The target is a carbonic anhydrase from Betaproteobacteria.

Target sequence: MTGCDPGDIFVVRNIANLVPPCAPDAPPGVSSAIEFAVCGLEVARIIVLGHARCGGIRALMSGTRISEEAEQTGFVARWMRLAEPVRRDVLRELHHKHGDEQCRAAELASILHSLDNLLTYPWIRRRVEAGTLAMHGWYFDLAAGTLLAYSARKQEFLPILDPVAVNVPRAA

Starting minibinder sequence: MIFIIALKDKKDSKNPEYKLILSLLKKSDKIADEKPNWKEARKEILRKIASGEIGPNGHWTAEALKRRRKQ

Here is the predicted structure of the unmutated complex.
Amino acid sequence: MTGCDPGDIFVVRNIANLVPPCAPDAPPGVSSAIEFAVCGLEVARIIVLGHARCGGIRALMSGTRISEEAEQTGFVARWMRLAEPVRRDVLRELHHKHGDEQCRAAELASILHSLDNLLTYPWIRRRVEAGTLAMHGWYFDLAAGTLLAYSARKQEFLPILDPVAVNVPRAA
Amino acid sequence: MIFIIALKDKKDSKNPEYKLILSLLKKSDKIADEKPNWKEARKEILRKIASGEIGPNGHWTAEALKRRRKQ
Repeated sequence: MTGCDPGDIFVVRNIANLVPPCAPDAPPGVSSAIEFAVCGLEVARIIVLGHARCGGIRALMSGTRISEEAEQTGFVARWMRLAEPVRRDVLRELHHKHGDEQCRAAELASILHSLDNLLTYPWIRRRVEAGTLAMHGWYFDLAAGTLLAYSARKQEFLPILDPVAVNVPRAA
Repeated sequence: MIFIIALKDKKDSKNPEYKLILSLLKKSDKIADEKPNWKEARKEILRKIASGEIGPNGHWTAEALKRRRKQ
């Protein structure tokens, strides 16, 4: 089940928008969905869509276990290790920032980390190099009503959805 | 809550969701006119957030833009 309904849109959902690197021991569920989309459906675009207030990223950054019972099996903790390089880099670069700033930085960096991991798949790398597949990193903040896309040229996330004026108080 | 969204090339689709995503991709294409080294991009955005050049939302601050023009 893809979550994709009519037309040619294919959607993969997981905790924290993580893409495992291509490896024999990679978790197969995500890697097989990506393989099906790229090799089977021959999609022309991949979007890694992250979002504000991501619970998985918050848990990663705080070190807080989900529960004592879940720690015994450790599935979420093992999954979130895919983002350990992001956690390490954020703590190194932003050690003097508050936790909310660290979490938002990790949310943004995680999108770029997943894009890097997508390129570890040979058939993705080949099609990106050939120009038949394009990849995008987007960040959605529901509370702010904003959608951003990463721009390599400008080295920042930039809005691609115009804010609705009705969401801004007019009495200012 | 996090999506990897993949799209086929179907320019004549009448699907409203496909049309919306395609219009956003056209805007995204305009601002992403290079193919980045994603690992270096990740490191660079964190350094700029740490320095205050980019605000927590990933955008350049007005103050940082003024300094960038001076260089």

Nothing was measured in a lab: the structures were computed, and every effect was judged from the modelled interface.

The first mutant changed the binder from K to R at position 8, D to N at position 9 and Y to W at position 18. Predicted binding was about the same. In the loop after the binder's strand, R8 kept the backbone hydrogen bond to target D8 and added one to the backbone of target L41, while N9 settled against target A44. In the first helix, W18 still lay on target I9 and hydrogen-bonded to target D8. The extra contacts brought no net gain, and the starting design was retained.

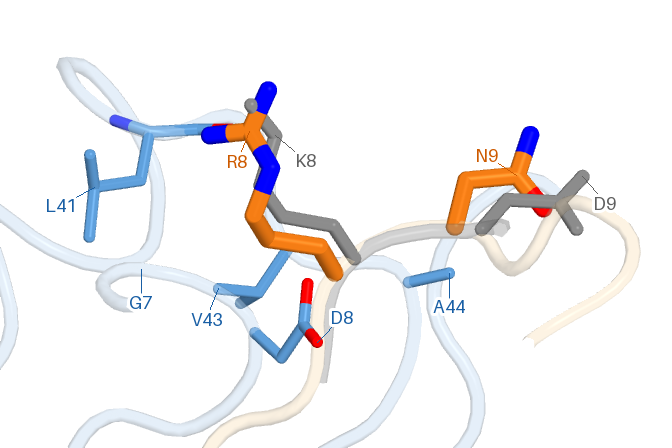
K to R at binder position 8 and D to N at position 9 near target D8, L41 and A44, with old side chains gray, new ones orange and target residues blue. In every panel, a dashed line is a polar contact in that particular model; the discussion ignores those that don't recur across predictions.

Next came F to L at position 3, L to Y at position 7 and A to K at position 50. These substitutions left predicted binding essentially unchanged. In the strand, F3 had covered target V11, R13 and L49, whereas the smaller L3 covered only V11. Y7 lost the backbone hydrogen bonds to target A44 and R45. In the second helix, K50 gained a salt bridge to target E93, so gains and losses may have cancelled.

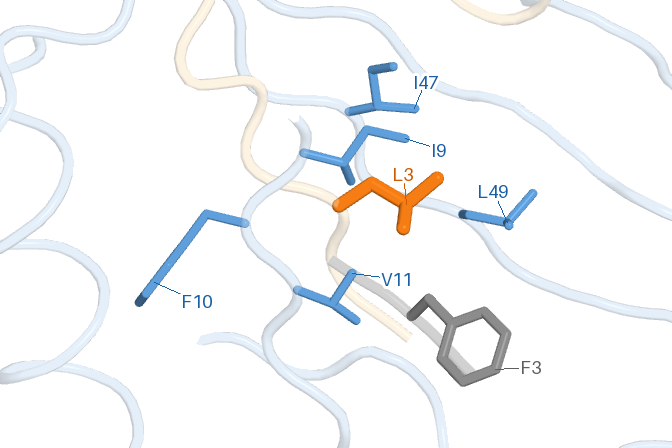
F to L at position 3, with the old binder overlaid on the new pose, near target V11, I47 and L49.

A mutant with K to P at position 8 and E to N at position 34 was neither a better nor a poorer predicted binder. Proline has no backbone NH to donate, and P8 rested on target G7 without the former hydrogen bond to target D8. Loop position 34 only grazed the target with either side chain.

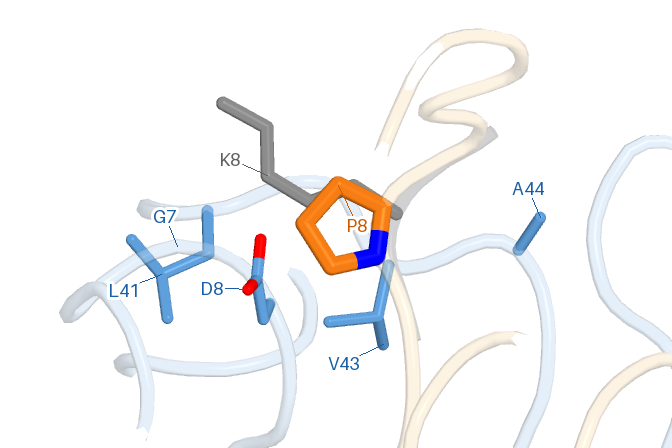
K to P at position 8, near target G7 and D8.

Combining K to E at position 8, K to L at position 39 and R to K at position 68 also had no clear effect on predicted binding. E8 lost the backbone bond to target D8, L39 drew away from target D116, and K68 made no lasting contact. Position 8 had now tolerated a charge reversal, suggesting that little depended on its side chain.

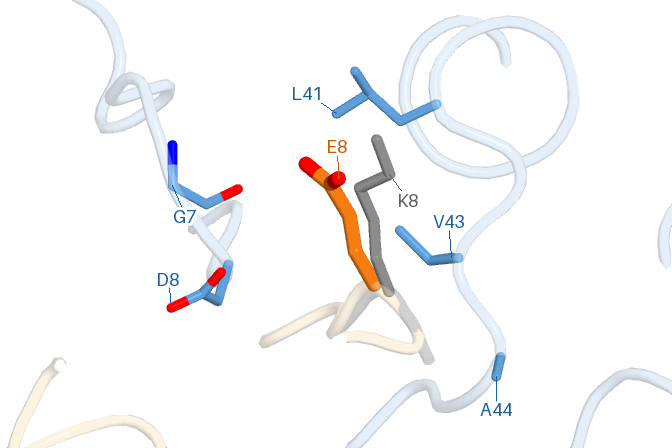
K to E at position 8, near target G7, D8 and A44.

With L to Y at position 24, E to N at position 44 and R to K at position 47, predicted binding held steady. Like the leucine before it, Y24 lay against target W138 and L147, though it exchanged target I160 for L161. This hydrophobic patch appeared to have room for a ring. In the second helix, N44 remained marginal and K47 leaned on target E93.

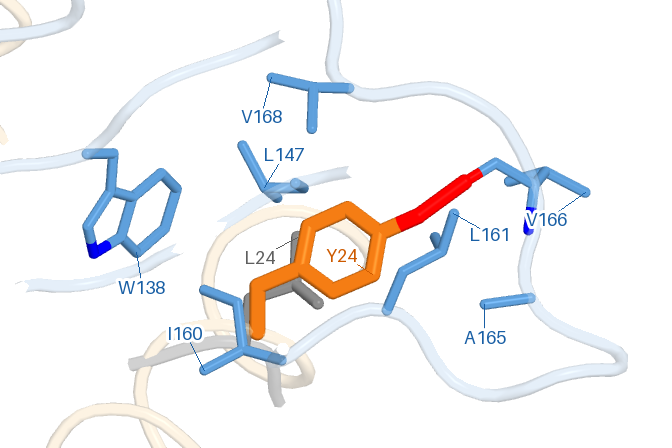
L to Y at position 24, near target W138, L147, I160 and L161.

The substitutions I to E at position 2, L to D at position 7 and K to Y at position 27 were predicted neither to strengthen nor to weaken binding. E2 gave up the isoleucine's packing around target A16 and H51, D7 lost the backbone bonds to target A44 and R45, and Y27 stayed on target I160. The contacts do not explain why these losses were tolerated. The starting design remained the best design so far.

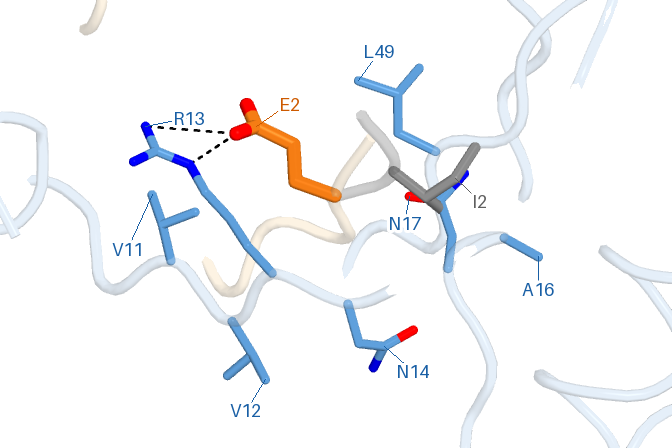
I to E at position 2, near target N14, A16 and N17.

Another mutant carried I to S at position 2, F to G at position 3 and A to F at position 6. It was a better predicted binder and became the best design so far. The small A6 had packed only against target V43. F6 kept the backbone bond to target F10 and reached into a hydrophobic pocket lined by target F10, V12, I34, A37, V38, V43 and I46. Meanwhile, S2 and G3 shed packing, although G3 still paired with the backbone of target L49. Filling the pocket is the likeliest explanation, but the substitutions were not tested separately, and all three were carried forward.

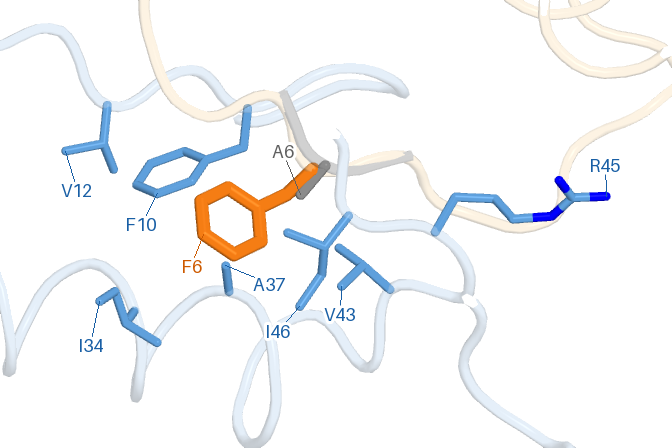
A to F at position 6, among target F10, V12, I34, A37, V43 and I46.

On that new background, L to Y at position 7 and W to N at position 38 were predicted to weaken binding sharply, and were discarded. Y7 preserved the leucine's contacts with target A44 and R45. In the second helix, however, W38 had spread across target L112, L115, D116, L119, M135 and Y150, whereas N38 scarcely reached D116. A small polar amide cannot cover a largely hydrophobic surface as an indole ring does. Since Y7 had appeared earlier without a net penalty, losing the tryptophan was the probable cause.

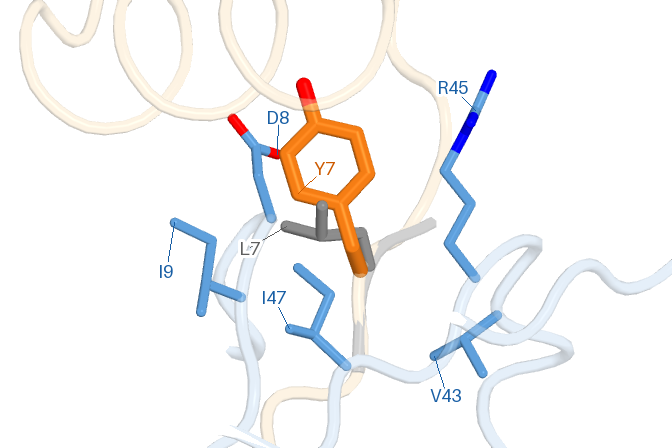
L to Y at position 7, near target I9, R45 and I47.

Changing K to L at position 8 and R to F at position 42 made little difference to predicted binding. L8 kept its backbone bond and added packing on target L41 and V43. R42 had formed a salt bridge with target D89, while F42 lay against target V86, D89, A109 and H113. Nonpolar contact may have compensated for the lost charge pair.

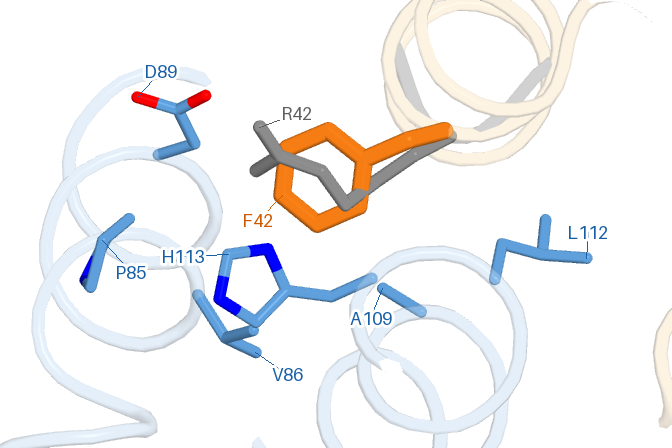
R to F at position 42, near target V86, D89, A109 and H113.

The mutant with I to L at position 5, K to R at position 8 and L to R at position 25 was a poorer predicted binder and was dropped. L5 kept its strand pairing but lost contact with target L49, and R8 bonded as the lysine had. In the first helix, L25 had nestled among target R45, I47, H136 and W138. R25 retained only the contact with R45, bringing two positive charges together. Repulsion and lost hydrophobic packing plausibly explain the decline, though L5 may have contributed.

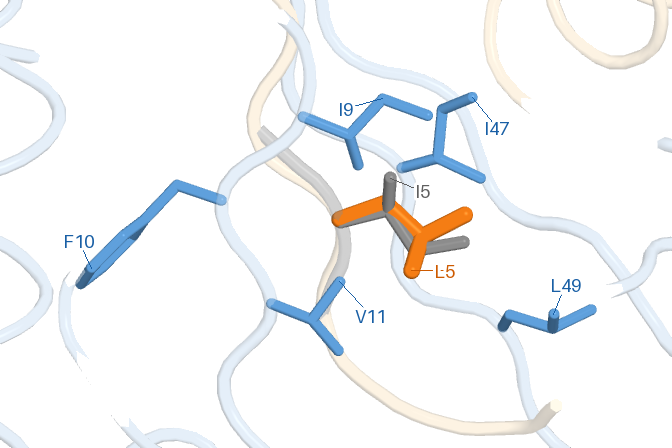
I to L at position 5, near target V11, I47 and L49.

Together, Y to H at position 18, L to P at position 25 and R to F at position 42 were predicted to diminish binding greatly, so they too were rejected. H18 lost the tyrosine's packing on target D8 and I9, and F42 sat much as it had when previously tolerated. P25 lost target I47 and H136, while binder L24 and K27 slipped off target L147 and I160, respectively. Proline interrupts a helix's backbone hydrogen bonding, so distortion of the first helix is a reasonable, though unproven, explanation.

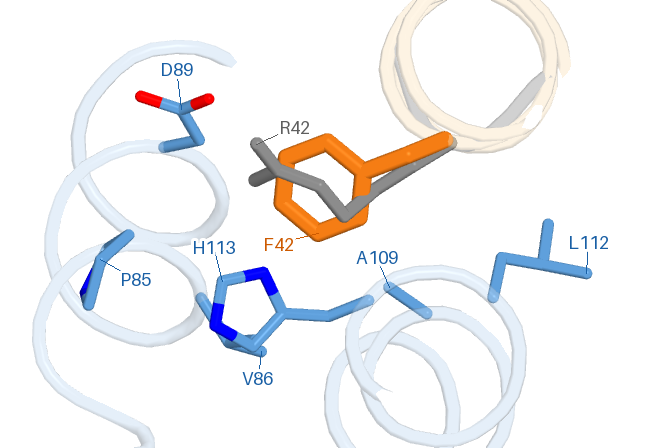
R to F at position 42, beside target V86, D89, A109 and H113.

Introducing L to F at position 25, K to E at position 30 and I to S at position 31 gave a comparable predicted binder. F25 retained all the leucine's partners, consistent with this site preferring a bulky hydrophobic residue. E30 hydrogen-bonded to target H136 and W138, taking over from binder S28. S31 lost the isoleucine's contacts with target A149, S151 and L158, with no overall penalty.

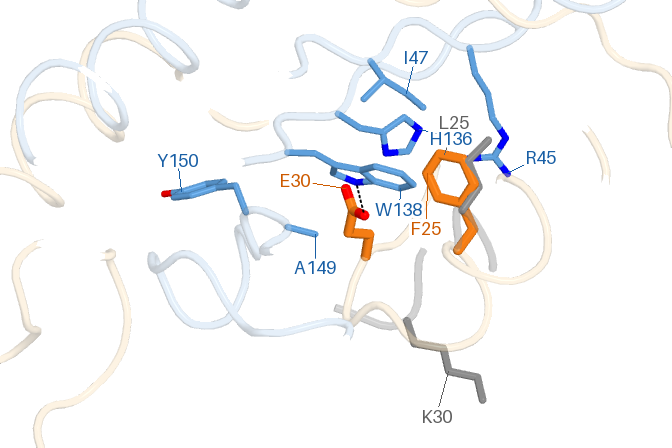
L to F at position 25 and K to E at position 30, near target R45, I47, H136 and W138.

Predicted binding barely moved with L to T at position 7 and K to E at position 35. T7 lost its packing on target R45 but kept the backbone bonds to target A44 and R45, as suits a residue that readily forms strands. In the loop, E35 made contact with target V128, which the lysine had only brushed.

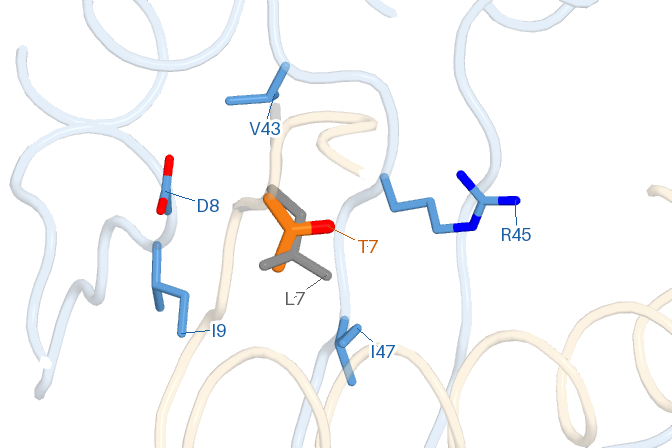
L to T at position 7, near target V43 and R45.

The pair H to Q at position 59 and W to I at position 60 was predicted to boost binding, and this mutant became the best design so far. In this loop, H59 had hydrogen-bonded to target E156 and F157 and packed against target L158 and P159, whereas Q59 rested on target L148. I60 stayed against target E156 but lost the hydrogen bonds W60 had made. Elsewhere, binder K39 gained a salt bridge to target D116, and binder I45 met target L112. The local contacts do not account for the gain. Smaller side chains may have let the second helix seat better, but neither substitution could be credited alone.

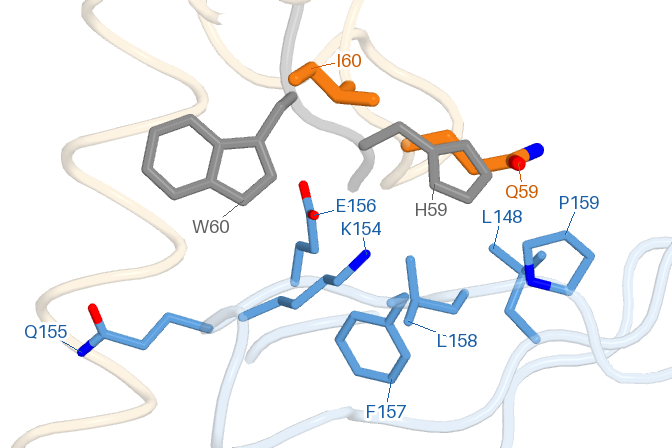
H to Q at position 59 and W to I at position 60, near target L148, E156, L158 and P159.

Building on that design, Y to A at position 18 and E to P at position 34 produced no appreciable shift in predicted binding. A18 gave up most contact with target D8 and I9, and P34 left target R153. Tolerance of alanine suggested that the ring at position 18 was dispensable, which strengthened the case against P25 in the earlier mutant containing H18.

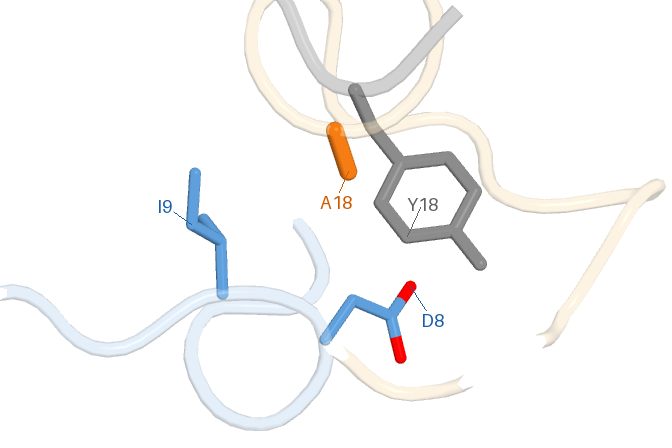
Y to A at position 18, near target D8 and I9.

A mutant bearing S to N at position 28, E to D at position 44 and P to A at position 56 was a similar predicted binder. N28 preserved the serine's hydrogen bonds to target H136 and W138, so either small polar side chain seemed to fit. D44 stayed against target Q155, and A56 picked up a contact with target E101.

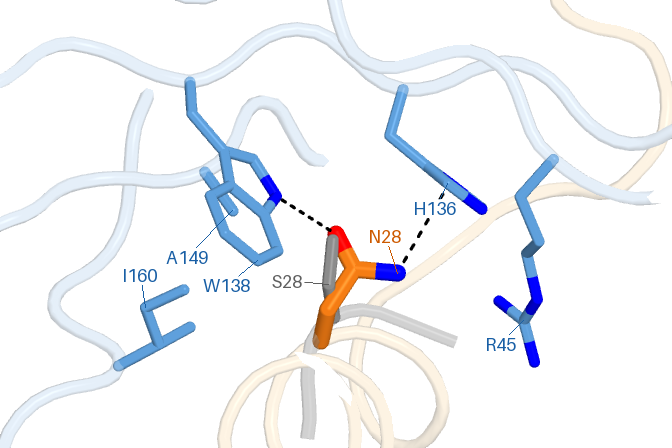
S to N at position 28, near target H136 and W138.

Substituting I to V at position 45 and P to K at position 56 left predicted binding level. The shorter V45 kept target L112 and traded target F157 for Y150, remaining in hydrophobic surroundings. K56 reached target E101 and R104, whose opposite charges may have offered a lysine little net advantage.

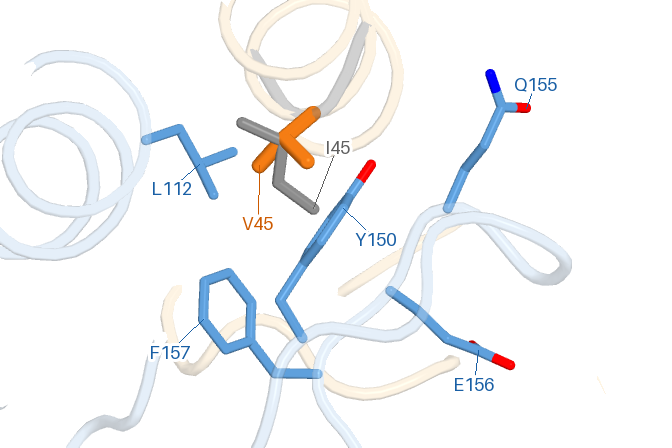
I to V at position 45, near target L112, Y150 and F157.

Exchanging K to R at position 39 and R to K at position 42 was predicted to leave binding much as it was. Both positions stayed positively charged, and their salt bridges to target D116 and D89, respectively, survived. K42 lost contact with target L112 but hydrogen-bonded to target H113. These substitutions were not kept.

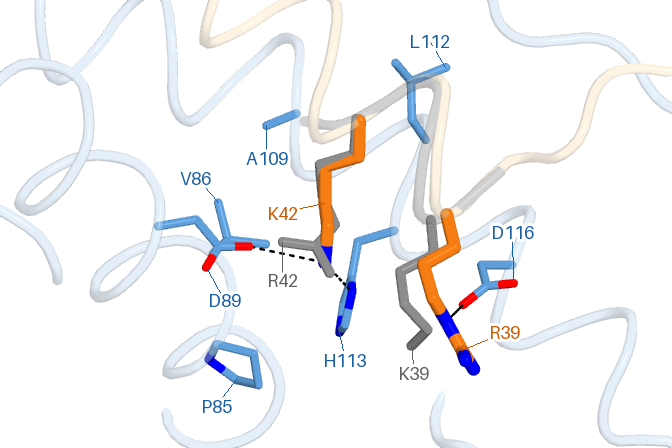
K to R at position 39 and R to K at position 42, near target D89, H113 and D116.

The best design overall carried I to S at position 2, F to G at position 3, A to F at position 6, H to Q at position 59 and W to I at position 60. It was a far better predicted binder than the starting design, with a confidently modelled interface.

Final sequence: MSGIIFLKDKKDSKNPEYKLILSLLKKSDKIADEKPNWKEARKEILRKIASGEIGPNGQITAEALKRRRKQ

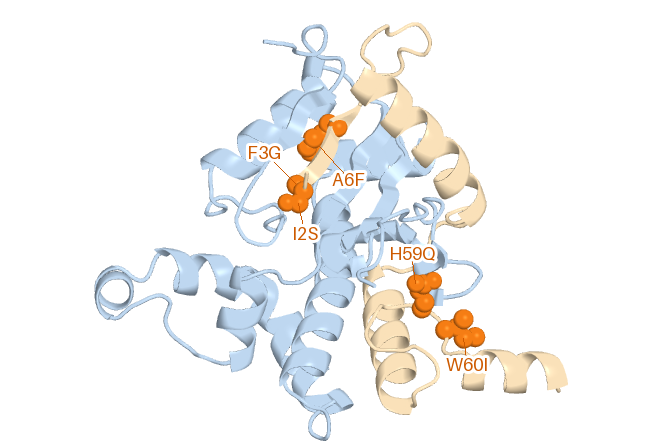
The whole final complex, with the target pale blue, the binder pale orange and the side chains that differ from the start as orange spheres.

For this target, the predictions favored a binder strand at positions 3 to 7 that paired with the target's strands around F10 to V12 and A44 to L49, with a large hydrophobic side chain at position 6 filling the adjacent pocket. They also favored tryptophan at binder position 38, against target L112, L115, L119, M135 and Y150, and leucine or phenylalanine at binder position 25, against target I47 and W138.

Around these apparent anchors, the models accommodated leucine or tyrosine at binder position 24, a small hydrogen-bonding residue at 28 and a branched hydrophobic residue at 45. Positive residues at 39 and 42 paired with target D116 and D89, although neither charge appeared essential. Glutamine at 59 and isoleucine at 60 were favored together, while positions 7, 8, 18, 34 and 56 accepted varied side chains.

The substitutions to avoid, as inferred from mutants with several changes, were a small polar residue in place of binder W38, a positive charge at position 25 beside target R45, and a proline at that same helical position.